User: What chemical problem does this site on dynein light chain from Trichuris pose for an antibody Fv?

Target: MPKEAFIKIVDMPENMRQRAVDLAKEALEKFEVEREMASYLKKGFEQTFGPTWHCIVGRQFSSYVTHENGSYIYFYLGKEAWLLFKSA

Starting binder: VH: QVQLVQSGPEVKKPGASVKVSCKASGYTFDDYAISWVRQAPGQGLEWLGWIFEEVDDTNYAQKFQGRVTMTTDTSTSTASMELRSLRSDDTAVYYCARGPLYLKVSDADDDPEQIRPWGQGTLVTVSS VL: DIQMTQSPVSLSASVGDRVTITCRASQSINDLLNWYQQKPGRAPKLLIYYASNLATGGPSRFSGRGSETEFSLTISSLQPEDFATYYCQQLRTDQYTFGQGTKLEIK

The two are predicted to dock like this:
């Protein structure tokens, strides 16, 4: 397990960034299936910050999304790319 | 204990290429991106790009797109930066560093990976 | 491309002075700004990360503040070893641009 997550793109306050990384670490410990990791992060984030969040986890994907201000992070952890954002 | 050791100085003519290497030790090489930064004599710092081998991703500064190539060799824990079509204004000290944009995953207070190491620098001189 | 403008370009101060160096971004970068200290002949050293977090082993007299477009680095009581050039760097975009630097000289 890497000791740090590498942020590639972010528009998100510090406390939310850290929560996203903490949940991703938990997901990597609990699951081997990327869809379950994405579900875990989305649900954990919604418990803390309210609906509605979207999460994609994988090794090779492209994305183009519209997101609310302050509600987007794309980072690398555990050989996975993690995209988390809010869209109303 | 975490170290980045760079290759020695280079003297090149305009139009040539240079390859600077950076050997890492004291940490898990694949877990971190390597950034490259240069500094012309008497000038400020200029970011060149980063490479992150674990996720097979690279990103180059727009100014150097098309002239720079960054690679890694995980078996030797070595990152390399090649700059092509050299000009006299490419004369600079070239640094490698672990990438700057990370969040902690570990809760340990004395995590040794919190240190952000830089290489000692490699002078590249481009003159006719 | 986000431009980072530091001020002043250089300054002189006495030991014990409170010194503040500023960095302005051409557009919002949240808190995604690092400060580096570089002494002559040495590689830069990370001093502050994410605007306000002191890097491990850094002296407590250094602090960072700011968000969005306006940032500052403050040395609360200047010491002789603080003679250096200071750089800010934005990390908000995929073009990790540096400010031009602020040279701090000790009187």
């Amino acid at each position: 397990m890497p000791k740090e997550a590498f942020i590639k793109i972010v528009d998100m306050p510090e406390n939310m960034r850290q929560r996203a990384v903490d949940l991703a670490k938990e997901a990597l410990e609990k699951f081997e299936v990327e869809r379950e990791m994405a579900s875990y992060l989305k649900k954990g984030f919604e418990q803390t910050f309210g609906p509605t969040w979207h999460c994609i986890v994988g090794r090779q994907f492209s994305s183009y999304v519209t997101h609310e201000n302050g509600s987007y992070i794309y980072f690398y952890l555990g050989k996975e790319a993690w995209l988390l954002f809010k869209s109303a | 204990q975490v170290q980045l050791v760079q290759s020695g100085p280079e003297v090149k003519k305009p139009g040539a290429s240079v390859k600077v290497s950076c050997k890492a030790s004291g940490y898990t090489f694949d877990d971190y991106a390597i950034s490259w930064v240069r500094q012309a004599p008497g000038q400020g710092l200029e970011w060149l790009g980063w490479i992150f081998e674990e996720v097979d991703d690279t990103n180059y500064a727009q100014k150097f797109q098309g002239r720079v190539t960054m690679t890694t060799d995980t078996s030797t824990s070595t990152a390399s930066m090649e700059l092509r079509s050299l000009r006299s204004d490419d004369t600079a000290v070239y640094y490698c560093a672990r990438g700057p944009l990370y969040l902690k995953v570990s809760d340990a207070d004395d995590d040794p990976e919190q240190i952000r190491p830089w290489g000692q620098g490699t002078l590249v001189t481009v003159s006719s | 491309d986000i431009q980072m403008t530091q001020s002043p370009v250089s300054l002189s101060a006495s030991v014990g002075d409170r010194v503040t160096i500023t960095c302005r971004a051409s557009q919002s970068i949240n808190d995604l700004l690092n400060w580096y200290q570089q002494k002559p002949g040495r590689a830069p050293k990370l001093l502050i990360y994410y605007a306000s977090n002191l890097a491990t082993g850094g002296p407590s007299r250094f602090s960072g503040r700011g968000s969005e477009t306006e940032f500052s680095l403050t040395i609360s009581s200047l010491q002789p070893e603080d003679f250096a050039t200071y750089y800010c760097q934005q990390l908000r975009t995929d073009q990790y641009t540096f400010g031009q630097g602020t040279k701090l000289e000790i009187k």

Advisor: The site combines a strand, where Phe6 and Ile7 lie between Glu4 and Lys8, with a helix bearing Arg17, Val21 and Lys25. A binder must cover greasy patches while accommodating charges and backbone hydrogen-bonding groups. All structures and binding outcomes here are computed, not measured. Numbering is sequential along each chain, and each variant is compared with the template, the best design so far.

User: Judge the light-chain L32Y variant: does binding drop?

Advisor: Yes, predicted binding drops sharply. Light-chain Leu32, in CDR-L1, rests against the target's Val10. With tyrosine, no reliable pose emerges, perhaps because the ring needs more room.

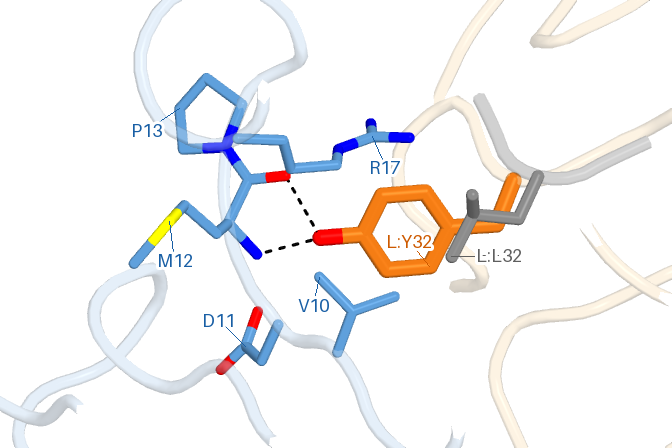
Light-chain L32Y near target Val10 and Arg17, with the old side chain gray, the new one orange and target residues blue. Only one of the repeated predictions is pictured each time, with dashes for its possible hydrogen bonds; the text goes by what most predictions agree on, which may be fewer bonds.

User: Do heavy-chain Y32L and L103F bring about stronger binding?

Advisor: No, modelled binding weakens greatly. Tyr32 in CDR-H1 only grazes target Glu4, and leucine makes no lasting contact. Leu103 in CDR-H3 pairs its backbone with target Ala5 and nestles against Ile7, Arg17 and Val21; phenylalanine keeps only Ile7. Neighbouring backbone bonds to target Ile7 and Gln18 also vanish. The ring may unseat the loop, though neither replacement is isolated.

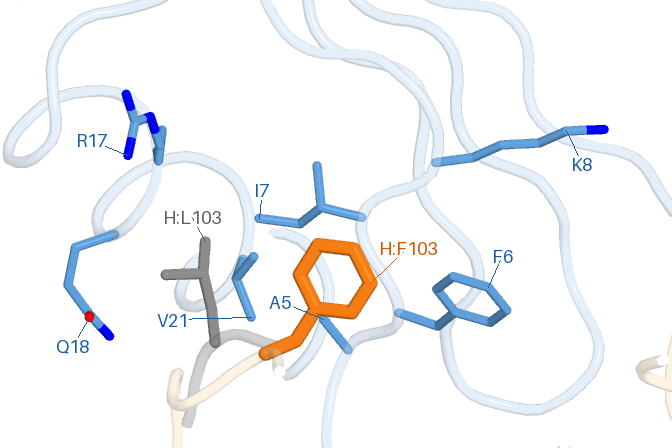
Heavy-chain L103F near target Ala5, Ile7, Arg17 and Val21.

User: Suppose heavy-chain L101N and Q114G are introduced. What happens?

Advisor: Binding probably weakens severely. In CDR-H3, Leu101 touches target Ile7 and bonds to its backbone, while Gln114 brushes Glu4. The variant has no dependable pose, so the cause stays unclear.

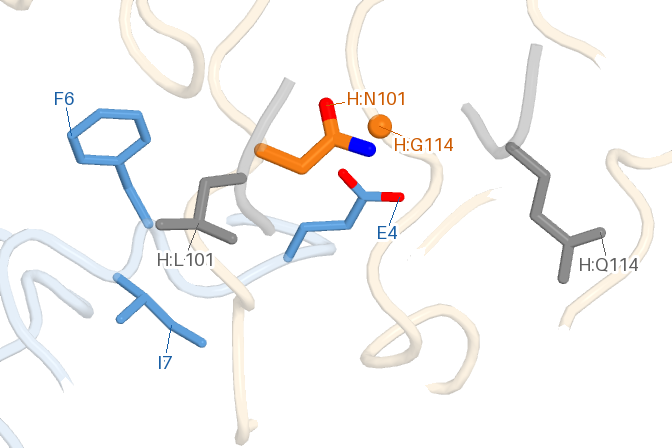
Heavy-chain L101N and Q114G laid onto the earlier pose, near target Glu4, Phe6 and Ile7.

User: In what direction, if any, does heavy-chain D31N move binding?

Advisor: Downward, by prediction. Asp31 in CDR-H1 lies against target Pro2, a contact asparagine loses. Heavy-chain Pro100 reaches target Phe6, but Leu101 lets go of Ile7, suggesting that the effect spreads to the strand pairing.

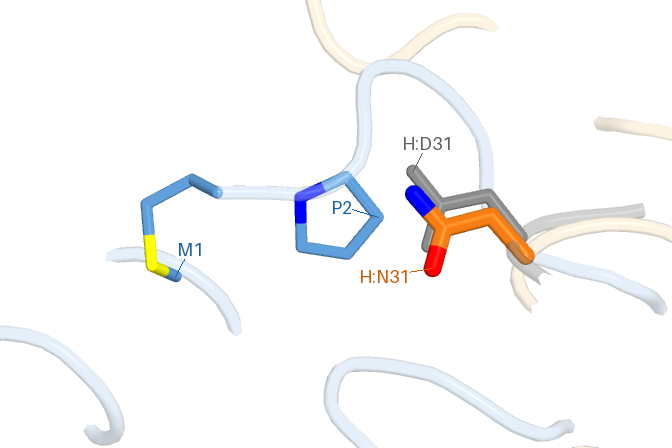
Heavy-chain D31N near target Met1 and Pro2.

User: If I leave heavy-chain D109N off the panel, do I miss a better binder?

Advisor: No, computed binding declines. Neither residue at this CDR-H3 position steadily touches the target, yet the pose shifts. Heavy-chain Leu101 and Tyr102 lose target Ile7 and Glu4 respectively, and heavy-chain Lys104 approaches the like-charged target Lys25. The aspartate may help shape the loop.

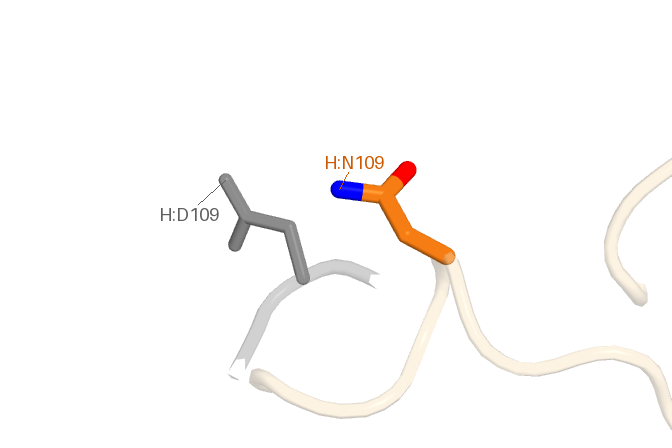
Heavy-chain D109N, with the old binder laid onto the new pose and no target residue close enough to draw.

User: Which direction does binding move with heavy-chain W50L and light-chain N30K?

Advisor: Nowhere; the prediction stays about flat. Trp50 in CDR-H2 covers target Phe6 and Lys8, whereas leucine reaches only Phe6. In CDR-L1, lysine turns a glancing contact with target Asp11 into a salt bridge. Gain and loss may cancel, and the template stays.

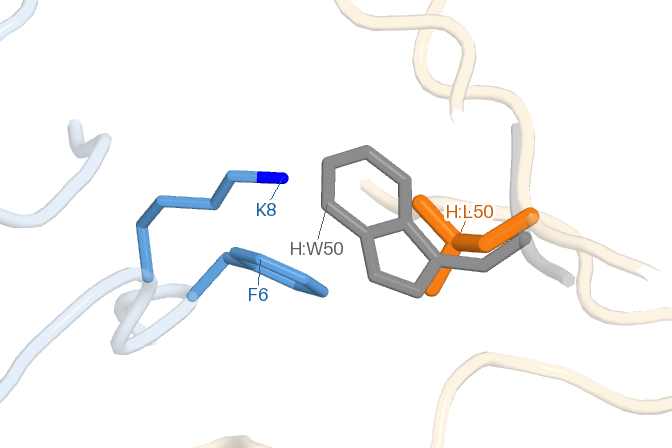
Heavy-chain W50L near target Phe6 and Lys8.

User: Judge heavy-chain Y32M: does binding drop?

Advisor: No, it holds roughly steady in the model. Methionine gives up tyrosine's faint contact with target Glu4. Heavy-chain Arg98 gains a salt bridge to Glu4, while Asp111 loses one to target Lys3. The ring seems to contribute little.

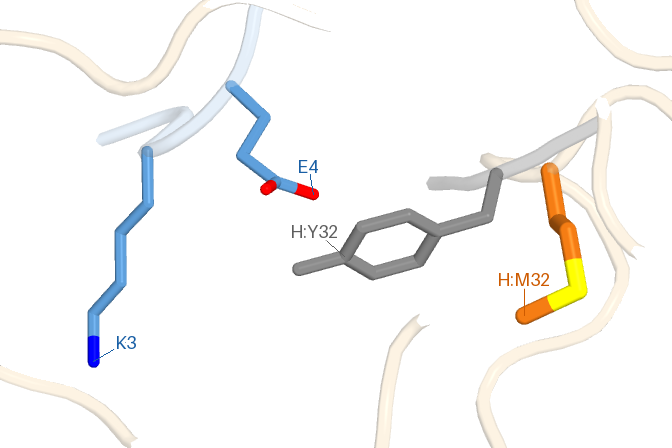
Heavy-chain Y32M near target Lys3 and Glu4.

User: Do heavy-chain L103G and light-chain L32F give stronger binding?

Advisor: No, predicted binding is far weaker, with no trustworthy pose. Glycine removes the side chain lodged between the target's strand and helix, and phenylalanine puts a ring where leucine meets target Val10. Either could be responsible.

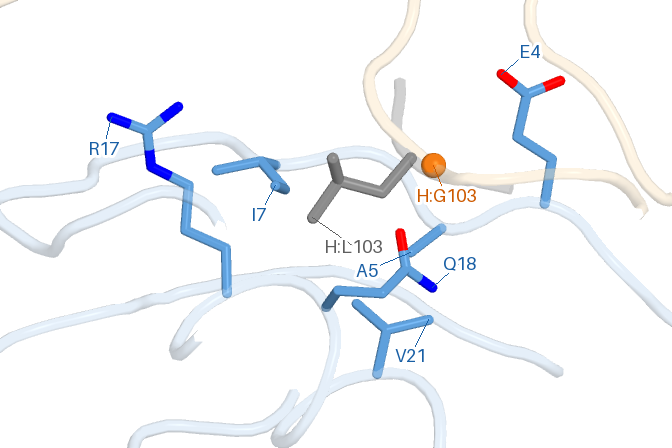
Heavy-chain L103G near target Ile7, Arg17 and Val21.

User: Suppose the binder carries heavy-chain V105R and light-chain N30E. What then?

Advisor: Binding likely falls steeply, and the model finds no convincing pose. Val105 in CDR-H3 bonds to the backbone of target Lys3 and touches Glu4, Ala5 and Lys25. Arginine would bring positive charge near those lysines, and glutamate negative charge near target Asp11, so repulsion is plausible at either spot.

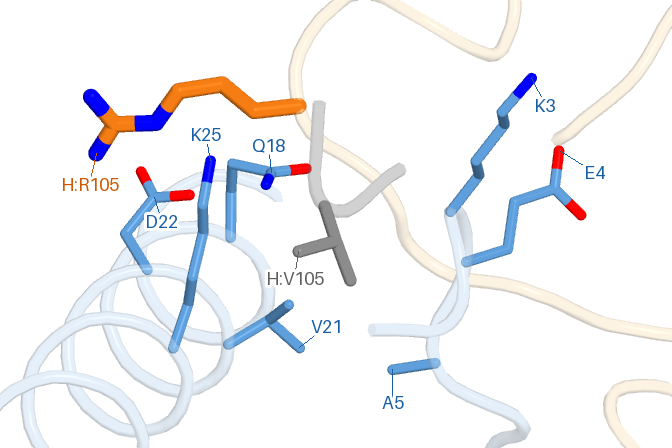
Heavy-chain V105R laid onto the earlier pose, near target Lys3, Ala5 and Lys25.

User: In what direction do heavy-chain D57M and D111W move binding?

Advisor: Far downward, as modelled, leaving the pose uncertain. Asp57 in CDR-H2 forms a salt bridge with target Lys8 and a hydrogen bond with Tyr76, while Asp111 in CDR-H3 pairs with target Lys3. Hydrophobic replacements cannot supply those charges, which may explain the combined loss.

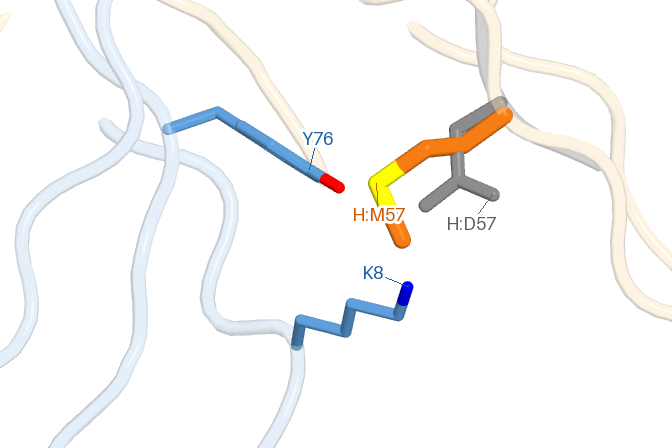
Heavy-chain D57M laid onto the earlier pose, near target Lys8 and Tyr76.

User: Would skipping heavy-chain W50M with L103F mean missing a better binder?

Advisor: No, expected binding declines sharply, and no firm pose remains. Methionine replaces the broad ring over target Phe6 and Lys8, and phenylalanine the leucine against Ile7 and Val21. Every variant altering Leu103 fares badly, which casts suspicion on it, though each has another replacement.

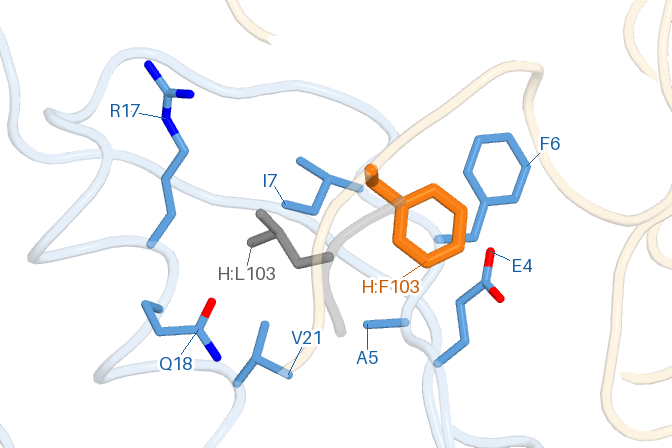
Heavy-chain L103F near target Ala5, Ile7 and Val21.

User: Which direction does binding move with heavy-chain K104P?

Advisor: Upward in the prediction, making this the new template. Proline keeps lysine's backbone hydrogen bond to target Gln18 and adds contact with Glu4. Light-chain Asn53 gains a bond to target Glu14, while heavy-chain Leu101 stops packing against Ile7. Proline may stiffen CDR-H3 in a suitable shape, and it removes a positive charge near target Lys25.

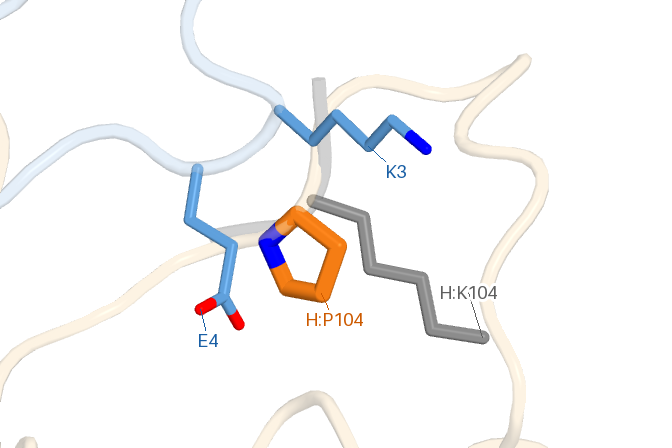
Heavy-chain K104P near target Lys3 and Glu4.

User: Judge heavy-chain L101N on this template: does binding drop?

Advisor: No, predicted binding climbs, and the replacement is carried forward. Leucine here touches target Phe6 and pairs with the backbone of Ile7. Asparagine keeps both, packs against Ile7 and adds a side-chain hydrogen bond to its backbone, as suits an exposed strand edge. The earlier loss with L101N may therefore reflect Q114G or the absence of Pro104.

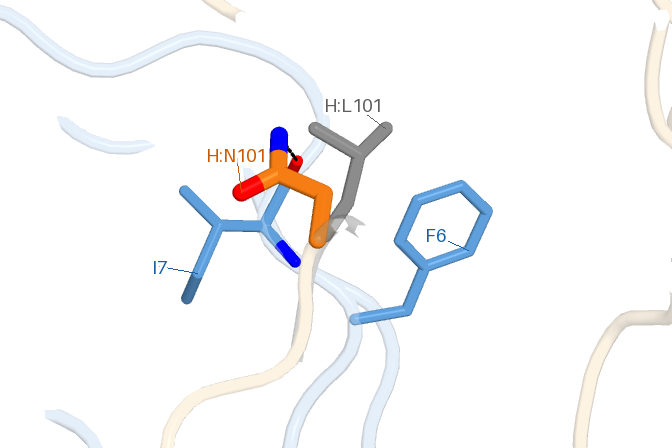
Heavy-chain L101N near target Phe6 and Ile7.

User: Does heavy-chain A33W bring about stronger binding?

Advisor: No, computed binding weakens greatly. Tryptophan in CDR-H1 touches target Phe6 just as alanine does, but heavy-chain Phe52 and Tyr102 both lose that ring, and Tyr102 also loses target Ala5. The extra bulk apparently crowds them out.

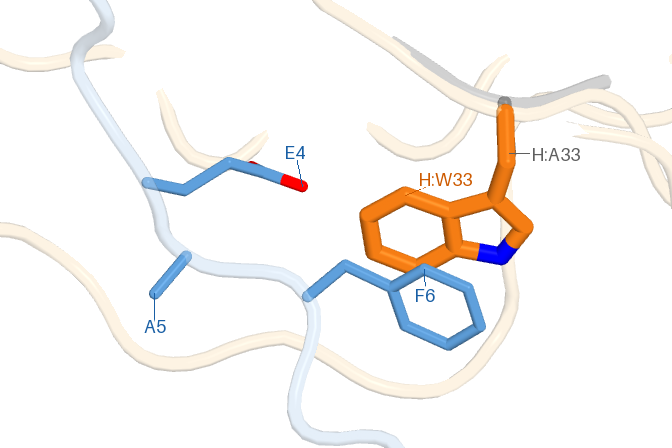
Heavy-chain A33W near target Glu4, Ala5 and Phe6.

User: Suppose heavy-chain P100G and light-chain N30Y are introduced. What happens?

Advisor: Binding likely improves, and both join the template. Neither old residue holds a steady contact here. Glycine in CDR-H3 just skims target Phe6, while tyrosine hydrogen-bonds to Asp11 and lies along Asp11, Met12 and Pro13. Light-chain Arg92 gains bonds to target Val10 and Asp11, and Leu32 meets Arg17. However, heavy-chain Asn101 loses target Phe6 and its extra bond to Ile7, and Arg98 its salt bridge to Glu4. Tyrosine's broad contact is a plausible cause, but neither replacement is tested alone.

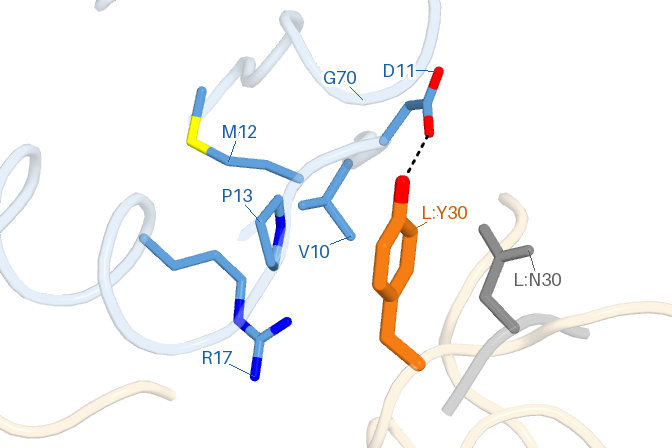
Light-chain N30Y near target Asp11, Met12 and Pro13.

User: Which design is best overall?

Advisor: This last one, with heavy-chain P100G, L101N and K104P and light-chain N30Y. It has a confidently modelled interface and is predicted to bind far better than the start.

Final binder: VH: QVQLVQSGPEVKKPGASVKVSCKASGYTFDDYAISWVRQAPGQGLEWLGWIFEEVDDTNYAQKFQGRVTMTTDTSTSTASMELRSLRSDDTAVYYCARGGNYLPVSDADDDPEQIRPWGQGTLVTVSS VL: DIQMTQSPVSLSASVGDRVTITCRASQSIYDLLNWYQQKPGRAPKLLIYYASNLATGGPSRFSGRGSETEFSLTISSLQPEDFATYYCQQLRTDQYTFGQGTKLEIK

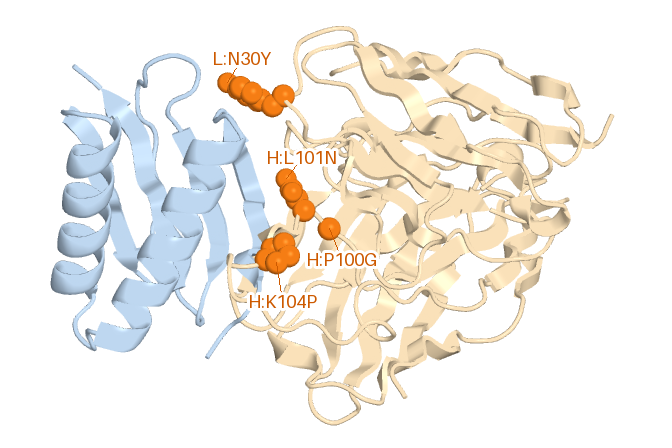
The final complex, with the target pale blue, the binder pale orange and side chains that differ from the start as orange spheres.

User: What does this target want from a binder?

Advisor: The predictions favor a CDR-H3 whose backbone pairs with target Ile7, Ala5 and Lys3 through heavy-chain Asn101, Leu103 and Val105. That stretch suits a small amide at 101, branched hydrophobic side chains at 103 and 105, and proline at 104.

Around target Phe6, they favor small heavy-chain Ala33 amid aromatic Trp50, Phe52 and Tyr102, though leucine at 50 is tolerated alongside light-chain N30K. Charges are matched by heavy-chain Asp57 at target Lys8, Asp107 at Lys25 and Arg116 at Glu4, and by light-chain Asp31 at Arg17 and Arg92 at Asp11. Light-chain Tyr30, paired with heavy-chain Gly100, covers the target's Asp11 to Pro13 loop.

The predictions discourage large rings at heavy-chain 33 and light-chain 32, and neutralizing heavy-chain Asp31 or Asp109. On the weaker evidence of paired replacements, they also discourage resizing Leu103, placing like charges together and removing the acids that face the target's lysines.